# Tuning a minibinder against adenosylcobinamide kinase

The target, a bacterial adenosylcobinamide kinase: MTKTIFITGGARSGKSRFAEELAQRFGAPLGYLATAQTLDDEMAERVGKHRLRRGDAWQTIEEPLHLSRALATCDGTCNAILVDCLTLWLSNLLFHYEEQSDDAEARILEDVHRLTAALREMQTPVIVVSNEVGQGIVPENRLARRFRDIAGQANQILAAMADEVHVVISGIPLRLK

The starting binder, 72 residues long: LRALRRRLHGQQARRNLRFWLRHERRRAEREGLSPEERREGRERAIRDFVYLFRDVIDEAFDSIEDFLAYVR

Modelled complex:
């Protein structure tokens, strides 16, 4: 049984659709672990009413910072967990650690390694979606360069530990491992 | 699920861009930049943000112009 699946791709690649379709192959119930913060009452109402009325197969969990803890809590409660997404999680960590003004990059990478340890202990299959960054022009803004480097390193770490890696190009998934 | 992803990504993209612009504004103040230099720095920060988070923006908005209007 595949434990960790890592999916990446560029803008408009279709990676989110592929990740959702792949998760659905495991059968309901499914977990959707959102790393974006959503405290908007309008969003919560719309999603809740829509899903309840249709008998949605997905259980949604919001966790912008403590991803490893959220994964451990969800383990065994569903047939697969879709983490959407590593990139936003890293952005949340950068904002979190930047106020400490110490070595934010090292702390973020420690959290990434902690995530890989948590993923290795999961019994529930986990699909992690991330953006492909670091191709093209080097950003001029210093914060942007820092984030590009962090995201690139995190993607390499996740891809190295994952059991399956897919890149989605123009809607077509290509299995890399 | 798509509707949820669209809303989440849009709100997060706005939050993230506002943080980036605040960070850039603080840098410009520390360095005592002219109004022209501040404008140029802001434009670069937006451009770099859009490049790095394009997937997040595209999930929620039909165009970059729509996203920037939403952030205001």
């Amino acid at each position: 049984m595949t434990k960790t699946i890592f999916i990446t791709g560029g803008a408009r690649s279709g990676k989110s659709r592929f990740a959702e379709e792949l998760a659905q192959r495991f059968g309901a119930p499914l977990g959707y672990l959102a790393t974006a913060q959503t405290l908007d009452d309008e969003m919560a109402e719309r999603v809740g009413k829509h899903r309840l009325r249709r008998g949605d197969a997905w259980q949604t969990i919001e966790e912008p910072l403590h991803l490893s803890r959220a994964l451990a809590t969800c383990d065994g409660t569903c047939n697969a967990i879709l983490v959407d997404c590593l990139t936003l999680w890293l952005s949340n960590l950068l904002f979190h650690y930047e106020e400490q003004s110490d070595d934010a990059e090292a702390r973020i990478l420690e959290d990434v390694h902690r995530l890989t340890a948590a993923l290795r202990e999961m019994q529930t299959p986990v699909i992690v979606v991330s953006n492909e960054v670091g191709q093209g022009i080097v950003p001029e803004n210093r914060l942007a360069r820092r984030f590009r480097d962090i995201a690139g390193q995190a993607n390499q770490i996740l891809a190295a530990m994952a059991d399956e890696v897919h890149v989605v190009i123009s809607g077509i998934p290509l299995r890399l491992k | 699920l798509r509707a949820l992803r669209r809303r989440l990504h849009g709100q997060q993209a706005r939050r993230n861009l506002r943080f980036w612009l605040r960070h850039e504004r603080r840098r410009a103040e520390r360095e005592g930049l002219s109004p022209e230099e501040r404008r140029e720095g802001r434009e670069r920060a937006i451009r770099d943000f859009v490049y790095l988070f394009r997937d997040v923006i595209d999930e929620a908005f039909d165009s970059i112009e729509d996203f920037l209007a939403y952030v205001r």

The target site combines nonpolar helical surfaces (L88, F95, L143, A144, F147) with loops at G9 to R12, A36 to L39 and N131 to N141. Two binder helices make most of the contacts.

All structures and binding effects here are computed, and none is measured. Each mutant is made from and compared with the template, the best design so far.

## Mutant 1

Problem: Binder L8, in the first helix, grazes target A34, A36, Q37, T38 and M43. What does L to S at position 8 do?

Solution: Predicted binding is unchanged, and the template stays. Serine still brushes target A36 and Q37, and the light contacts it loses probably contribute little.

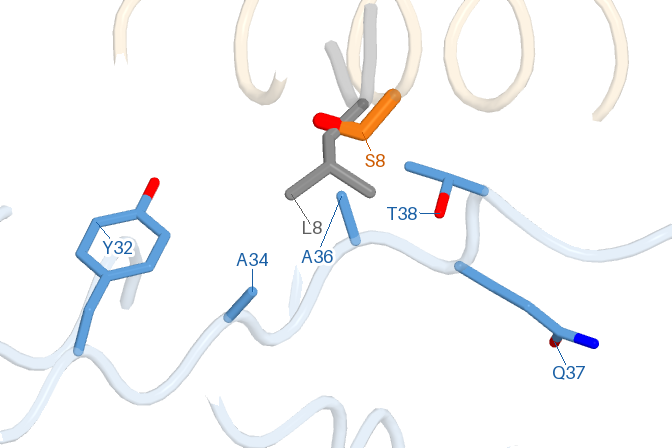
L to S at position 8, with the old side chain gray, the new one orange and target Y32, A34, A36, Q37 and T38 blue. Only one of the repeated predictions is pictured each time, with dashes for its possible hydrogen bonds; the discussion ignores those that don't recur across predictions.

## Mutant 2

Problem: First-helix Q12 rests against target A36 and L88 and hydrogen-bonds to N92 and the Q37 backbone. Second-helix Y51 hydrogen-bonds to the target's Q135 backbone. What follows from Q to M at position 12 with Y to F at position 51?

Solution: The pair ties with the template in silico and is dropped. Methionine keeps the packing, and binder R15 gains target F95. Nonpolar contact may offset the hydrogen bonds lost at both positions.

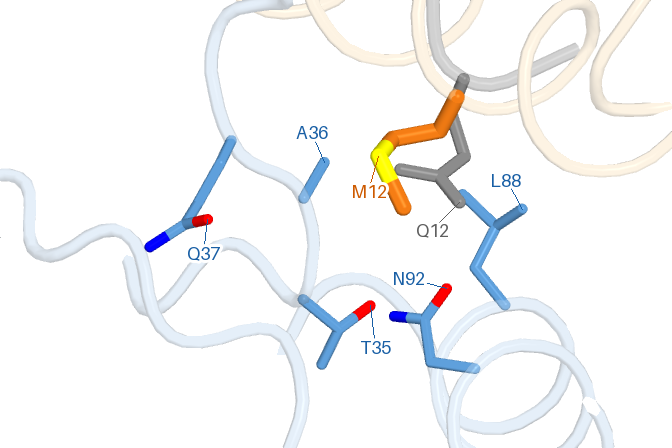
Q to M at position 12, near target A36, Q37, L88 and N92.

## Mutant 3

Problem: Binder Q12 touches target A36, Q37, L88 and N92. How does Q to A at position 12 fare?

Solution: It is expected to enhance affinity, and the mutant becomes the template. Alanine still meets target A36 and L88, and binder H9 gains a hydrogen bond to target D84. A small, helix-favoring residue may seat the helix better, outweighing glutamine's hydrogen bonds.

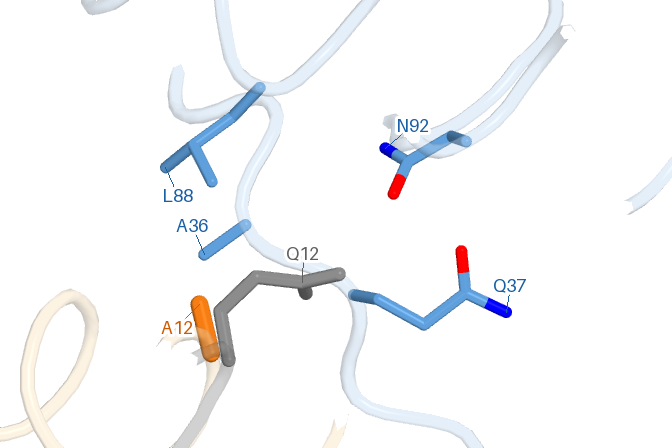
Q to A at position 12, near target A36, Q37, L88 and N92.

## Mutant 4

Problem: Second-helix V56 leans on target L88. Does V to L at position 56 matter?

Solution: Predicted binding is unchanged, so valine stays. Leucine makes the same contact, suggesting that either nonpolar residue serves. A new salt bridge from binder R22 to target E99 brings no evident benefit.

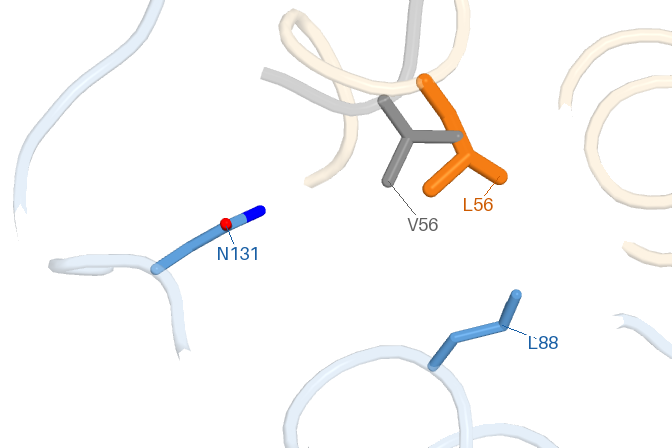
V to L at position 56, beside target L88 and N131.

## Mutant 5

Problem: Binder A12 contacts target A36 and shares target L88 with binder V56. What about A to E at position 12 with V to T at position 56?

Solution: This mutant underperforms in silico and is discarded. The contacts persist, but polar groups beside a leucine may shed water without compensation. Neither substitution can be blamed alone.

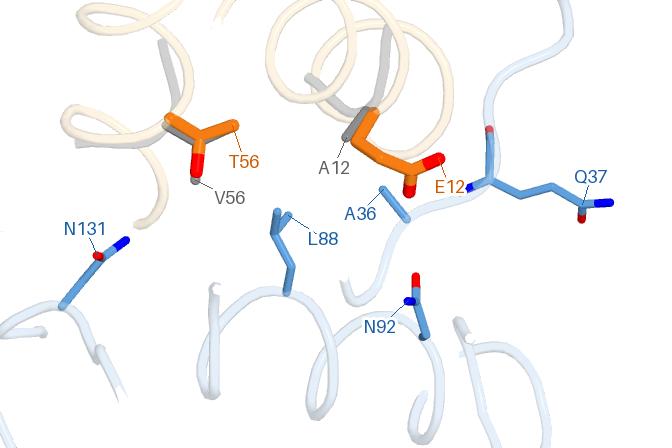
A to E at position 12 and V to T at position 56, around target A36 and L88.

## Mutant 6

Problem: In the second helix, A45 skims target N141, while D55 meets target A11 and N131 and forms a salt bridge with K15. What comes of A to V at position 45 with D to E at position 55?

Solution: Expected affinity holds level, and the template stands. Valine remains peripheral. Glutamate loses the salt bridge but keeps a hydrogen bond to the target's A11 backbone and adds G10, perhaps an even trade.

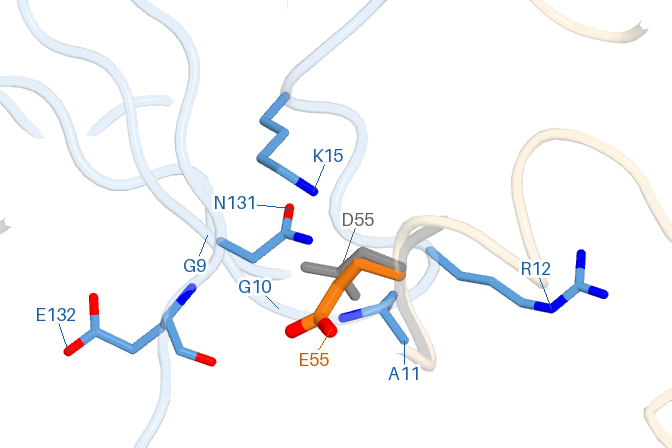
D to E at position 55, near target G10, A11, K15 and N131.

## Mutant 7

Problem: First-helix W20 lies against target F95, L143, A144 and F147. What does W to F at position 20 do?

Solution: It is predicted to boost binding and is carried forward. Phenylalanine keeps target F95, L143 and A144, and binder N16 gains contact with target F95. The smaller ring may fit this nonpolar patch more comfortably.

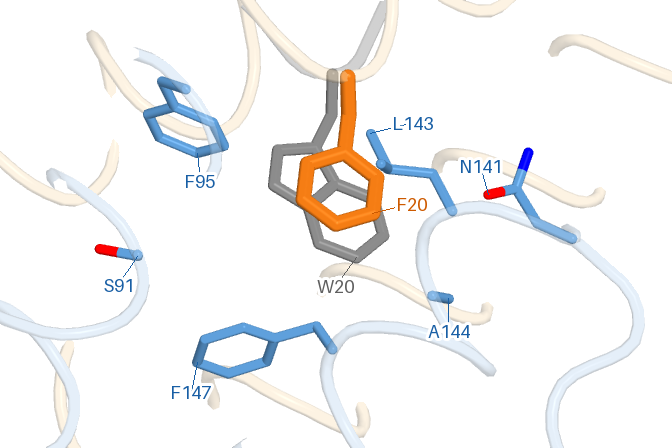
W to F at position 20, among target F95, L143, A144 and F147.

## Mutant 8

Problem: First-helix F19 touches target F95, E98 and L143. How does F to L at position 19 fare?

Solution: Predicted binding is unchanged, and phenylalanine stays. Leucine retains only target F95, which may be the contact that counts, while binder F20 picks up target N141.

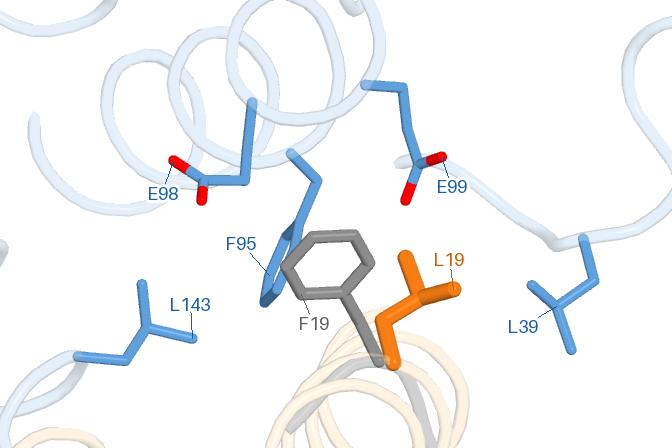
F to L at position 19, near target L39, F95, E98 and L143.

## Mutant 9

Problem: Binder F19 meets target F95, E98 and L143, whereas binder loop residue S63 has no lasting partner. What if F to L at position 19 accompanies S to T at position 63?

Solution: The mutant matches the template in silico and is set aside. Leucine again keeps target F95, and threonine, off the interface, probably has little influence.

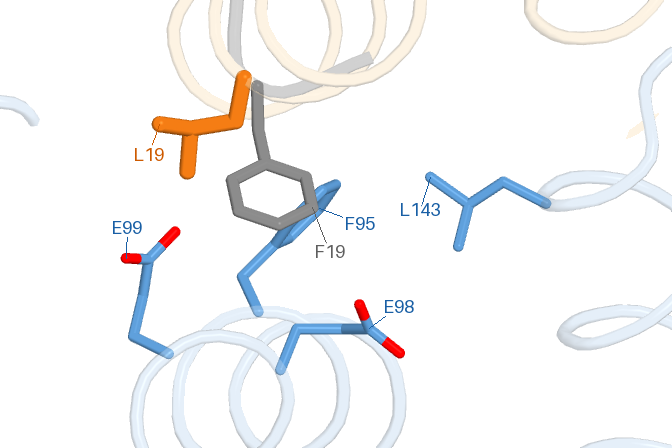
F to L at position 19, beside target F95, E98, E99 and L143.

## Mutant 10

Problem: On the first helix, R18 contacts target L39, and H23 touches target L143 and hydrogen-bonds to E98. What follows from R to L at position 18 with H to N at position 23?

Solution: No shift in affinity is expected, so neither is kept. Leucine loses the target, asparagine holds only target L143, and binder R15 replaces binder F20 against target F95. The lost contacts may be dispensable or compensated.

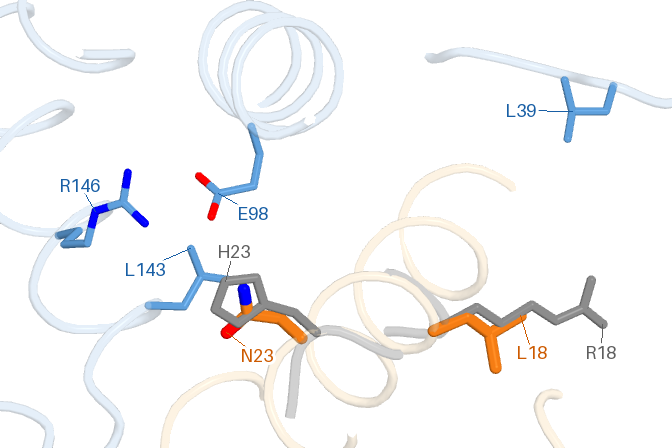
H to N at position 23 and R to L at position 18, with target L39, E98 and L143.

## Mutant 11

Problem: Binder loop residue D62 just reaches target R12. Does D to I at position 62 matter?

Solution: Predicted binding is unchanged, as is the template. Isoleucine's contact is equally faint, probably too faint for charge to count.

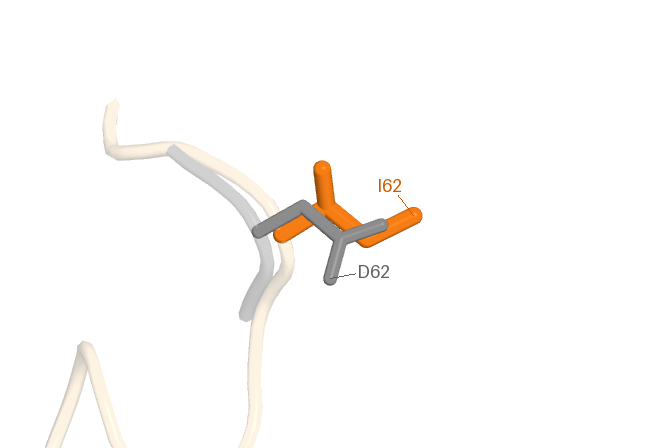
D to I at position 62, with no target residue close enough to draw.

## Mutant 12

Problem: First-helix L4 rests on target strand residue T60. What does L to Q at position 4 do?

Solution: It performs like the template in silico and is not adopted. Glutamine hydrogen-bonds to target T60 and reaches Y32, but binder R2 nears target R17, where repulsion may cancel any gain.

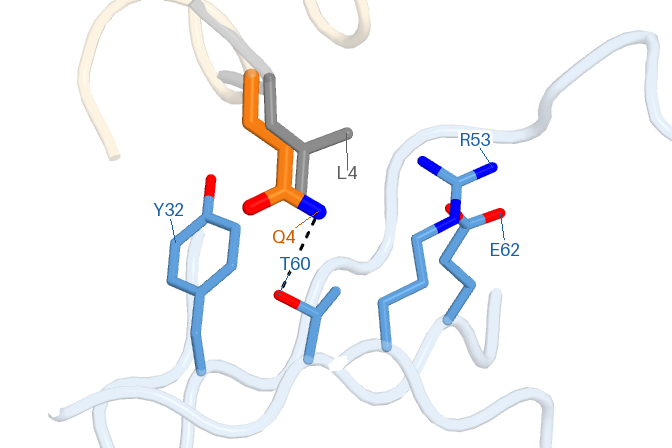
L to Q at position 4, near target Y32, R53, T60 and E62.

## Mutant 13

Problem: In this template, binder Y51 hydrogen-bonds to the target's G136 backbone. How does Y to L at position 51 fare?

Solution: Predicted binding holds steady, and tyrosine stays. Leucine merely brushes target I137, suggesting that the hydrogen bond is worth little.

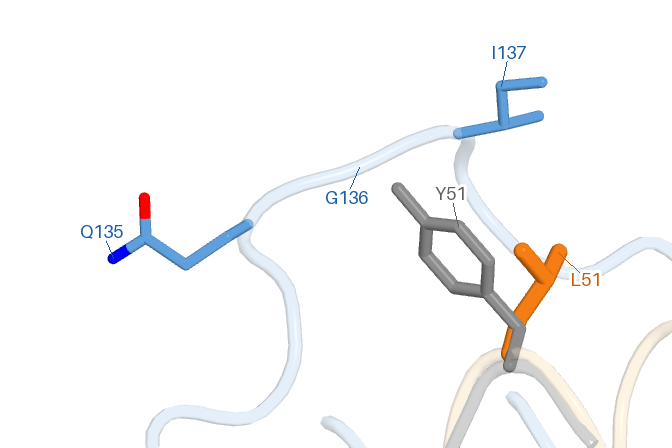
Y to L at position 51, beside target Q135, G136 and I137.

## Mutant 14

Problem: Second-helix L52 nestles against target A144, F147 and R148. What comes of L to Q at position 52?

Solution: Affinity is expected to stay similar, so leucine remains. Glutamine keeps target A144 and F147 and hydrogen-bonds to the A144 backbone, possibly repaying the cost of its polarity.

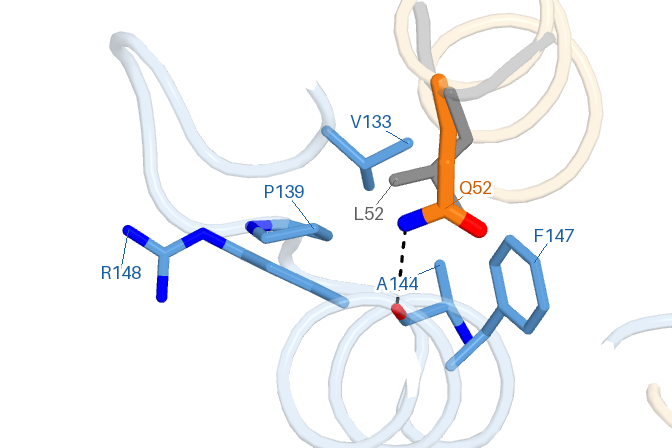
L to Q at position 52, near target A144, F147 and R148.

## Mutant 15

Problem: Binder A12 sits against target A36 and L88. What does A to V at position 12 do?

Solution: Predicted binding is sharply reduced, and alanine stays. Valine touches the same residues, but binder H9 loses its bond to target D84, and binder R15 leaves target Q37. Branching close to the backbone probably crowds this spot and shifts the helix.

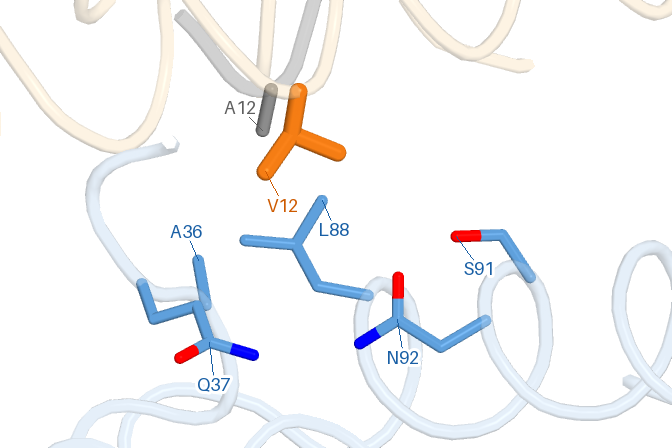
A to V at position 12, among target A36, Q37 and L88.

## Mutant 16

Problem: Binder A12 meets target A36 and L88. One turn along, binder N16 touches target F95 and hydrogen-bonds to S91. What about A to E at position 12 with N to H at position 16?

Solution: The pair is predicted to diminish binding and is dropped. Glutamate hydrogen-bonds to the target's Q37 backbone, while histidine bonds to target S91 and N92 but leaves F95. Glutamate, shared with mutant 5, may bury a charge unfavorably, though it is not tested alone.

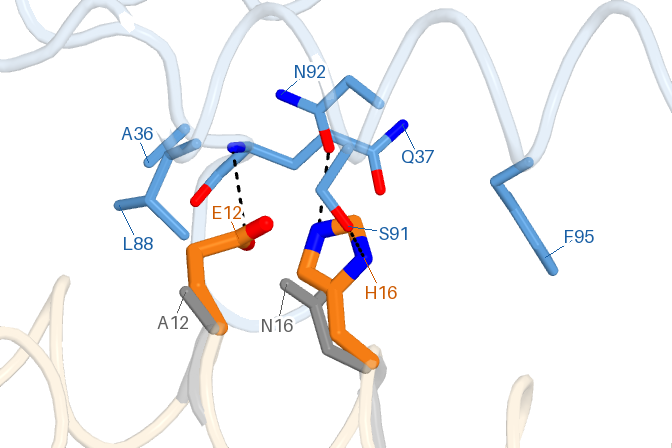
A to E at position 12 and N to H at position 16, with target Q37, L88, S91, N92 and F95.

## Mutant 17

Problem: Second-helix R44 and D58 form salt bridges with target E140 and R12, respectively. What follows from R to I at position 44 with D to A at position 58?

Solution: The mutant outperforms the template in silico and replaces it. Both positions still touch their partners, and the backbones of binder A58 and F61 hydrogen-bond to target R12. These contacts may be worth more than salt bridges that compete with water, but neither substitution can be credited alone.

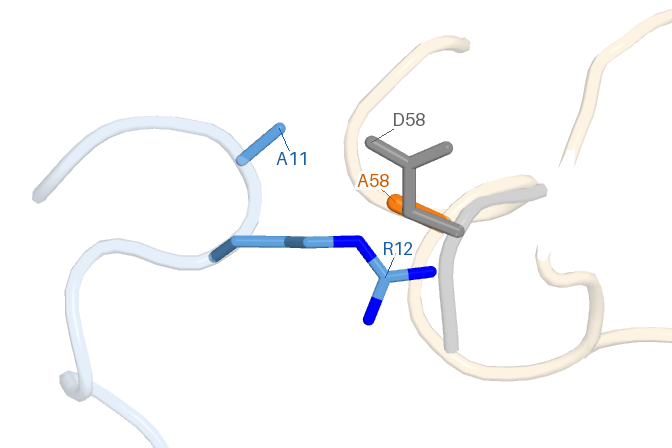
D to A at position 58, beside target A11 and R12.

## What this target wants

The best design carries Q to A at position 12, W to F at position 20, R to I at position 44 and D to A at position 58. Its predicted binding is greatly improved over the start, and its interface is modelled with confidence.

Final sequence: LRALRRRLHGQAARRNLRFFLRHERRRAEREGLSPEERREGREIAIRDFVYLFRDVIAEAFDSIEDFLAYVR

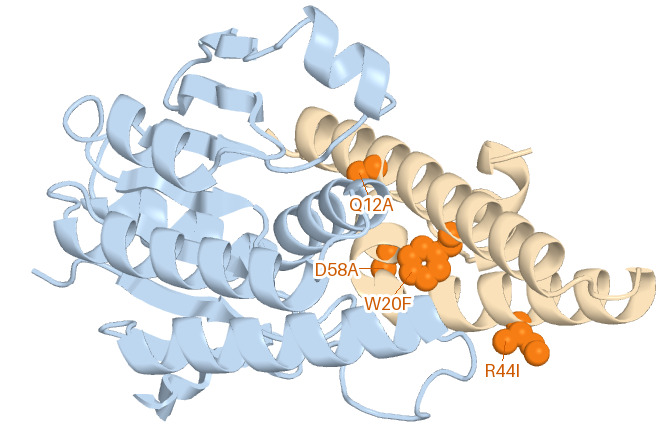
The final complex, with the target pale blue, the binder pale orange and side chains that differ from the start as orange spheres.

The predictions favor alanine at binder position 12, against target A36 and L88, and phenylalanine over tryptophan at position 20, against target F95, L143 and A144. They also favor uncharged binder I44 and A58 as a pair, with the binder's backbone engaging target R12.

In the model, binder F19, L52, F53 and V56 extend the nonpolar contact. Binder H9, N16 and D48 hydrogen-bond to target D84, S91 and the E140 and N141 backbone, respectively, and acidic binder D55 pairs with target K15. Binder H9, D48 and F53 are never varied, so their importance is only inferred.

Binder positions 4, 8, 18, 19, 23, 45, 51, 52, 55, 62 and 63 tolerate the substitutions tried, and extra hydrogen bonds are no guarantee of a predicted gain. The predictions argue most strongly against valine at position 12, and also against glutamate there, at least alongside threonine at 56 or histidine at 16.